Target, the Pop8-like domain-containing protein of ribonucleases P/MRP from Agaricomycetes: MQHPFRSDYHYILLSVSPPNVDALALRKKLQDALTQSFGLTSSSIFIDILWIADKGEQFVIRVNKEDGAKLLAAIVAWSDPPRFSLVKESPFLPSLLQEGA

Starting nanobody binder, numbered sequentially rather than by an antibody scheme: QVQLVESGGGVVQAGGSLRLSCAASGSTDNILSMAWYRQAPGNVRRLVAAIMVADGSTNYEDSVRGRFTISRDNAENTVSLQMNSLKPEDTAIYYCNVYTRSSRVYQLDPSWGQGTQVTVSS

Folding the sequences together gives this model.
Amino acid sequence: MQHPFRSDYHYILLSVSPPNVDALALRKKLQDALTQSFGLTSSSIFIDILWIADKGEQFVIRVNKEDGAKLLAAIVAWSDPPRFSLVKESPFLPSLLQEGA
Amino acid sequence: QVQLVESGGGVVQAGGSLRLSCAASGSTDNILSMAWYRQAPGNVRRLVAAIMVADGSTNYEDSVRGRFTISRDNAENTVSLQMNSLKPEDTAIYYCNVYTRSSRVYQLDPSWGQGTQVTVSS
């Protein structure tokens, strides 16, 4: 197949409360949520942080497409601070940034 | 930084075709996405089509799906928009856009071309 017909990646705009600009902390807490919901074997899920808002109230991540549903389920189940919420997701980064660029 | 040069705009009759081209130069190694936007008089700039560099996936605004095709030449960092079956409502300034990872950690930089006018006469 010379051209892909489907996306390999998902881009996810998340809000976080309380706000946090520390990418290592954000990544760690997302991994903690994954571990709580799916066990330590989910700790290999790659989370690429692309953008963090200046005040830390929102951030954008890239994940492999097959991992997106697991991540979203994990944050819904996660009850400790910080609280993560889905704002928007898309296989197309510009779609996430058009409104808040 | 990325510099964008658009070409291919013009005046065409309804039902006709145009091909827009946008050449990216400069620091192109960190481009995440390339896209075409358009802005009709009195309206906001809207996304028309996008292509993701990492996997080549494409998407289109509903009103252009099936008529417009975005494509990328990997060797030249050129993105093109083939526009077929053009309608008067496609009249707009078309802008090339890229998003790159910024040299600032966890930031994204948009770059924009100057725009190229497409006018579709009835």

Nothing here is measured; every structure and outcome is a computed prediction.

## Design 1

Is binding impaired by D55P and Y106S?

Prediction: Yes, impaired. In CDR2, the binder's Asp55 hydrogen-bonds to target Ser7 and the Asp8 backbone, whereas proline only grazes Asp8. In CDR3, Tyr106 lies against target Ala23, Ile49, Trp51 and Ile52. The much smaller serine keeps only Ile52, including their backbone hydrogen bond. Either loss could matter, and the starting design remains the parent.

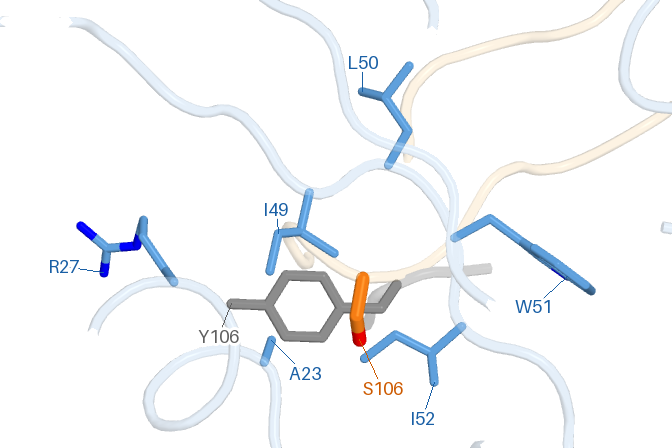
Y106S near target Ala23, Ile49, Trp51 and Ile52, with the old side chain gray, the new one orange and target residues blue. Each close-up shows one of several predicted models, with close polar atoms joined by dashes; the discussion ignores those that don't recur across predictions.

## Design 2

For binding, is the variant with M52E, G56D, T100S and S102T an upgrade or a downgrade?

Prediction: A steep downgrade, with no reliable placement on the target. The binder's Met52, in CDR2, normally nestles against target Tyr11, Phe92 and Leu93, while the other edited residues contribute little or no contact. A charge on that hydrophobic patch is a plausible cause.

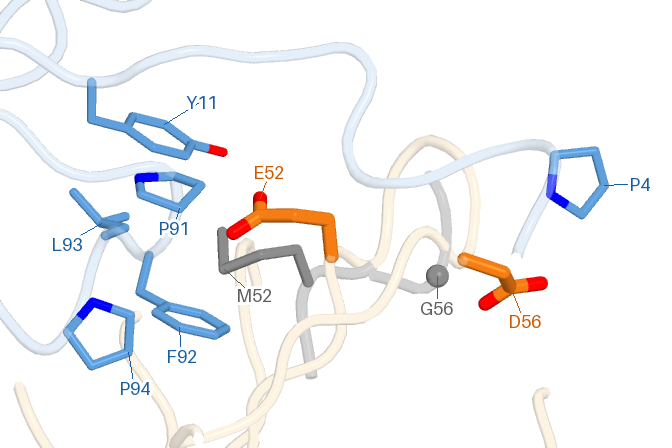
M52E and G56D near target Pro4, Tyr11, Phe92 and Leu93.

## Design 3

Relative to the parent, would L32V and M52F be expected to raise or lower binding?

Prediction: Lower it sharply; the model cannot settle on a complex. The binder's Leu32, in CDR1, shares target Leu93 with Met52. Both replacements are hydrophobic, so shape may matter: valine is shorter than leucine, and phenylalanine is bulkier and stiffer than methionine.

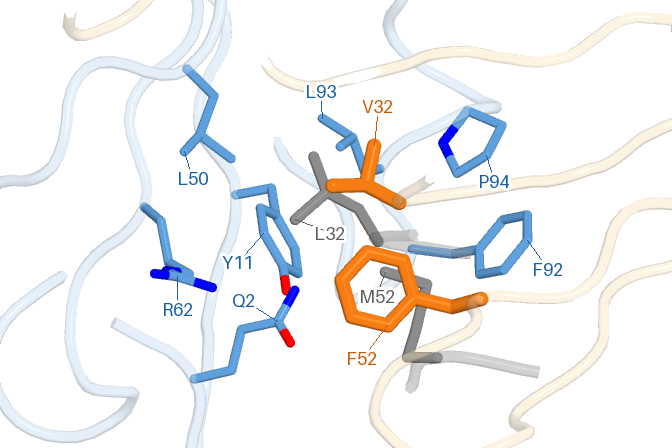
L32V and M52F near target Tyr11, Phe92 and Leu93.

## Design 4

Do L32F and L108I leave the binder's affinity intact?

Prediction: No, affinity drops greatly, and no dependable binding mode emerges. In the parent, CDR3's Leu108 touches target Leu50, Trp51, Leu93 and Leu97. A ring at binder position 32 or shifted branching at 108 may disturb the fit around target Leu93.

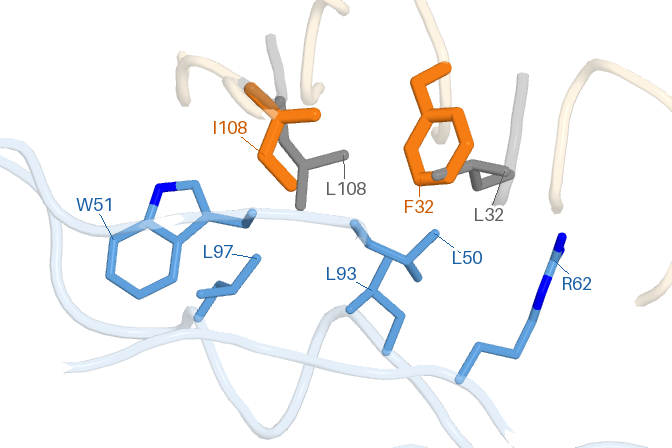
L32F and L108I near target Leu50, Trp51, Leu93 and Leu97.

## Design 5

Is binding impaired by G56D and S57A?

Prediction: Not at all; it is enhanced. In CDR2, Gly56 only brushes target Pro4, and aspartate makes no lasting contact. Ala57 rests on target Ser7 and Phe92 as serine did, while binder Asp55 loses its hydrogen bond to Ser7. These contacts do not explain the gain. This design becomes the parent.

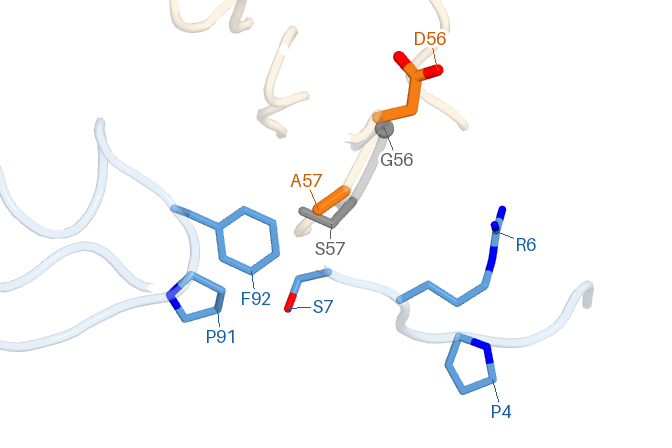
G56D and S57A near target Pro4, Ser7 and Phe92.

## Design 6

Is the variant with L32T and D55E an upgrade or a downgrade for binding?

Prediction: A large downgrade. Binder Thr32 still reaches target Leu93. The parent's Asp55 hydrogen-bonds to the backbone of target Asp8 and Tyr9, but the longer glutamate bonds to Tyr11 instead, and binder Ala54 loses contact with Tyr9. Aspartate's short reach may suit this stretch of backbone.

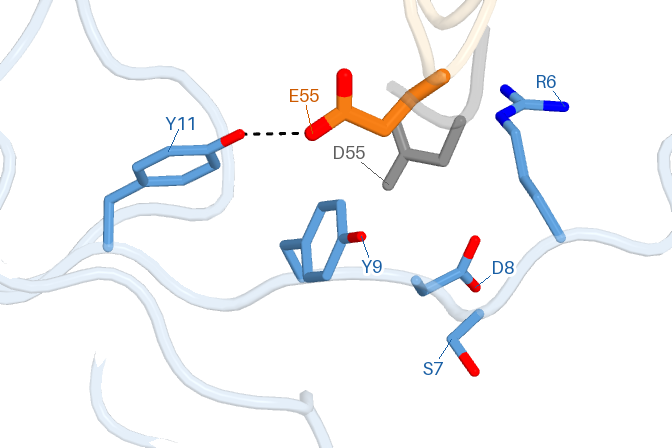
D55E near target Ser7, Asp8, Tyr9 and Tyr11.

## Design 7

Would L32V and A54V be expected to raise or lower binding?

Prediction: Lower it, by a wide margin. Binder Val32 scarcely reaches target Leu93. Val54 stays on target Tyr9, as alanine did, but its neighbor Asp55 lets go of target Asp8. New contacts from binder Leu47 and Ala50 to target Phe92 and Pro94, respectively, apparently fail to compensate.

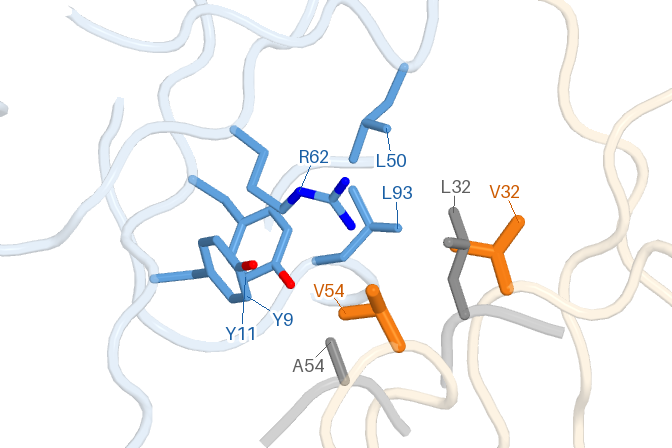
L32V and A54V near target Tyr9, Tyr11 and Leu93.

## Design 8

Do M52V, T58W, N59F and R101V leave affinity intact?

Prediction: No, it falls steeply, and the binder's position becomes uncertain. The edits shorten Met52 and put large rings at Thr58 and Asn59, all beside target Phe92. They also remove the salt bridge from CDR3's Arg101 to target Asp48 and its hydrogen bond to the Ile49 backbone. The blame cannot be divided.

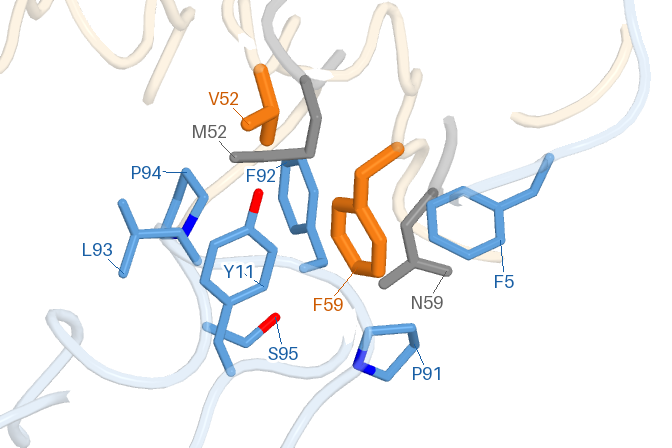
M52V and N59F near target Tyr11, Phe92 and Leu93.

## Design 9

Is binding impaired by L32S and D55N?

Prediction: Yes, severely. The binder's small, polar Ser32 hardly meets target Leu93. Asn55 removes a like-charge pairing with target Asp8, which might seem helpful, but loses aspartate's hydrogen bonds to the Asp8 and Tyr9 backbone. A carboxylate may be the better acceptor here, despite the nearby charge.

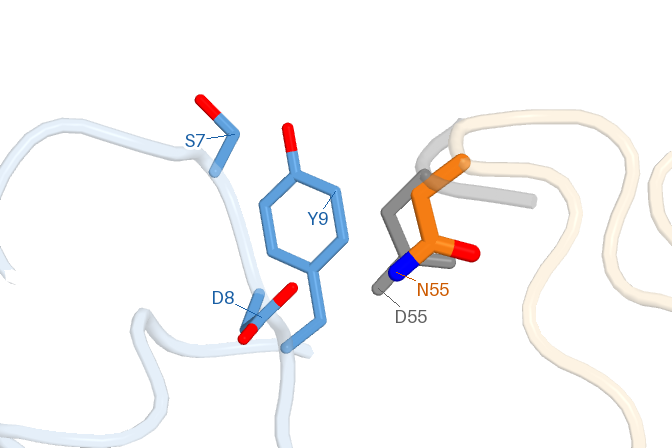
D55N near target Ser7, Asp8 and Tyr9.

## Design 10

For binding, is the variant with L32S, N59R, Y99H and Y106L an upgrade or a downgrade?

Prediction: A major downgrade, without a credible docked structure. The parent's Leu32, Asn59 and Tyr99 contact target Leu93, Phe92 and Leu97, respectively, and its Tyr106 covers the Ile49–Ile52 strand. Disturbing so much hydrophobic packing at once probably costs too much.

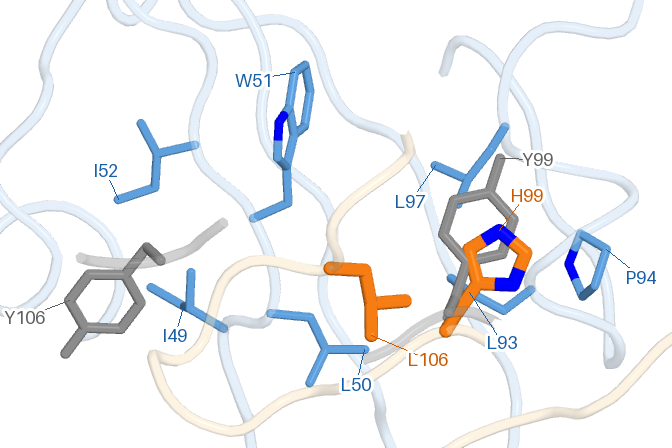
Y99H and Y106L, laid onto the parent's pose, near target Ile49, Trp51, Ile52 and Leu97.

## Design 11

Would T100S and V105P be expected to raise or lower binding?

Prediction: Raise it, most likely. Neither CDR3 position holds a steady contact with the target, before or after. Proline restricts the backbone and might brace the loop beside binder Tyr106, but that is conjecture. Both edits pass into the new parent.

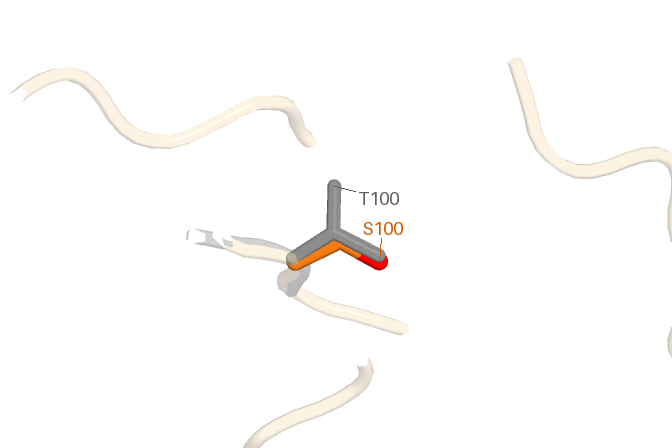
T100S, with no target residue close enough to be drawn.

## Design 12

Do S33Y and L108T leave affinity intact?

Prediction: No, it drops heavily. In CDR1, Tyr33 adds target Leu93 to the Pro94 contact that serine made. Binder Thr108 keeps target Trp51 but gives up leucine's contacts with Leu93 and Leu97. Lost hydrophobic cover or crowding by the new ring could be responsible.

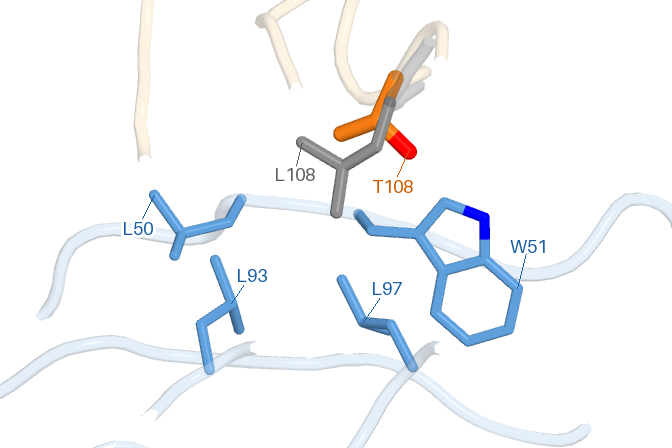
L108T near target Leu50, Trp51, Leu93 and Leu97.

## Design 13

Is binding impaired by A50V, T58I, S102T and P110S?

Prediction: No, it improves. In CDR2, Val50 reaches target Phe92 and Pro94, where alanine made no steady contact, and may fill a hydrophobic gap. Binder position 58 stays marginal, and 102 and 110 stay clear of the target. The gain comes even though binder Gln107 loses its hydrogen bond to the target's Ile52 backbone and Leu108 leaves target Leu93. All four edits carry forward, and none can take sole credit.

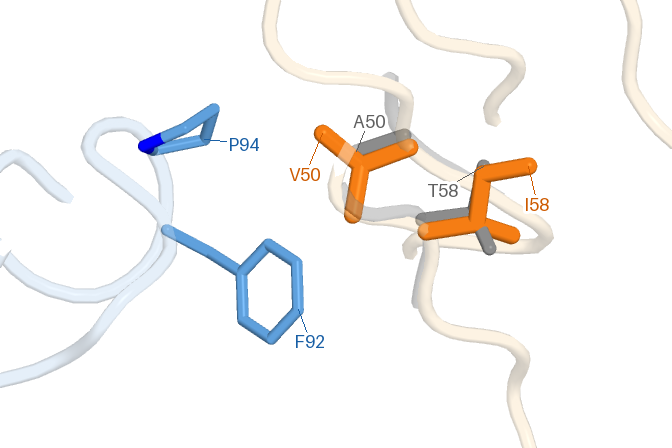
A50V and T58I near target Phe92 and Pro94.

## Design 14

Is the variant with D55Q and R101H an upgrade or a downgrade for binding?

Prediction: A marked downgrade. Binder Gln55 trades aspartate's hydrogen bonds to the target's Asp8 and Tyr9 backbone for bonds to Arg6 and Tyr11, and neighboring CDR2 contacts slip. Binder His101, shorter than arginine and mostly neutral, forfeits the salt bridge to target Asp48 and only skims Leu50.

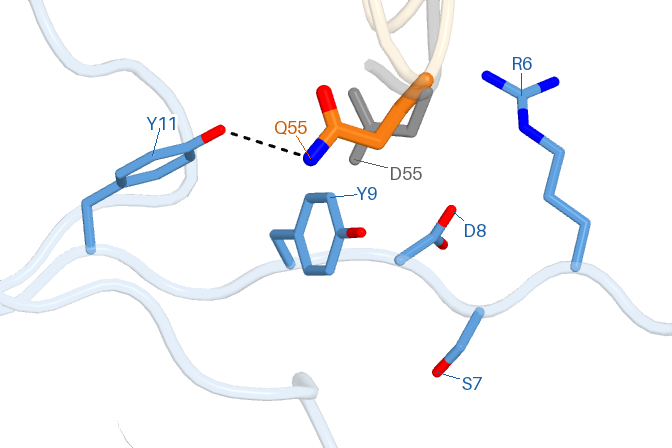
D55Q near target Arg6, Asp8, Tyr9 and Tyr11.

## Design 15

Would M52E and R101F be expected to raise or lower binding?

Prediction: Lower it greatly. Binder Glu52 keeps methionine's contacts with target Tyr11 and Phe92 and hydrogen-bonds to the Leu93 backbone, but placing a charge there is probably costly. Binder Phe101 leans on target Leu50 and cannot replace arginine's salt bridge to Asp48.

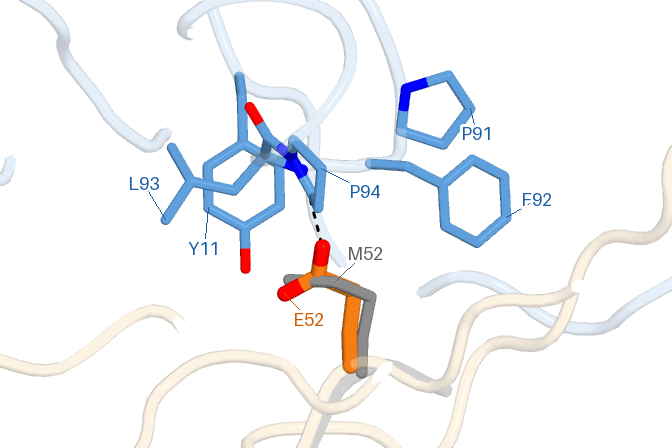
M52E near target Tyr11, Phe92 and Leu93.

## Design 16

Do R101S and Y106R leave affinity intact?

Prediction: No, affinity drops. Binder Arg106 retains tyrosine's contacts with target Ala23, Ile49, Trp51 and Ile52, backbone hydrogen bond included. Binder Ser101 makes no stable contact, so the missing salt bridge to target Asp48 is the likelier cause. The parent stands.

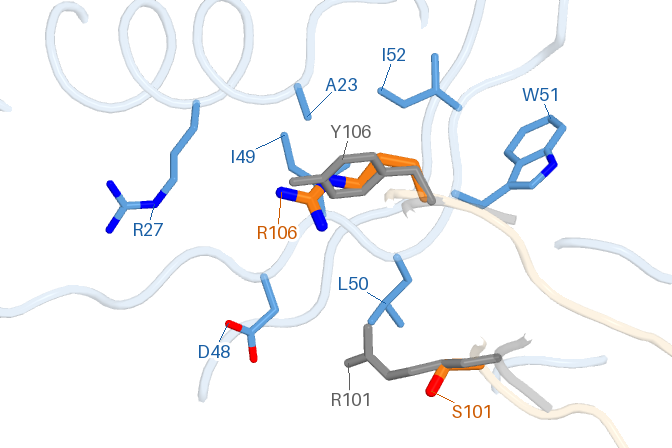
R101S and Y106R near target Asp48, Ile49, Trp51 and Ile52.

## What the predictions favor

Design 13 is the best overall, with a confidently modelled interface and much better predicted binding than the start. It carries A50V, G56D, S57A, T58I, T100S, S102T, V105P and P110S.

Final sequence: QVQLVESGGGVVQAGGSLRLSCAASGSTDNILSMAWYRQAPGNVRRLVAVIMVADDAINYEDSVRGRFTISRDNAENTVSLQMNSLKPEDTAIYYCNVYSRTSRPYQLDSSWGQGTQVTVSS

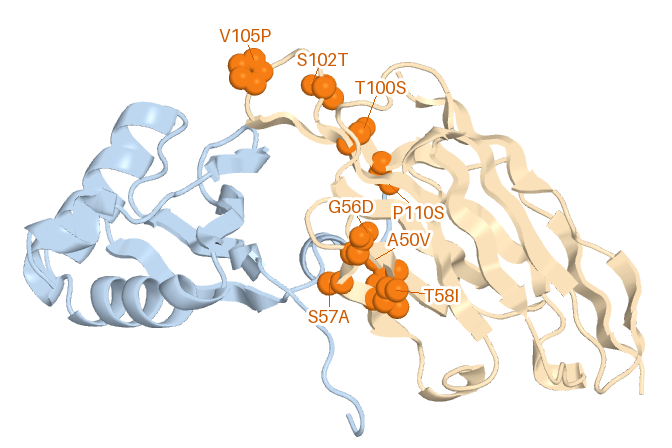
The final complex, with the target pale blue, the binder pale orange and the side chains that differ from the start as orange spheres.

Because edits always come in groups, each preference is an inference. The predictions favor well-fitted hydrophobic side chains on the target's Phe92–Leu97 patch, supplied by binder Leu32, Val50, Met52 and Tyr99, with small residues at 33, 54 and 57. Along the target's Ile49–Ile52 strand, they favor a large side chain such as Tyr106, with its backbone hydrogen bond, and Leu108 against Trp51.

Two charged binder residues appear to anchor the interface: a short aspartate at 55 for the backbone of target Asp8 and Tyr9, and arginine at 101 for target Asp48. Avoid losing either, putting a charge at 52, or reshaping Leu32, Met52 or Leu108, even with another hydrophobic residue. The predicted gains come from keeping these residues and editing the lightly engaged positions around them.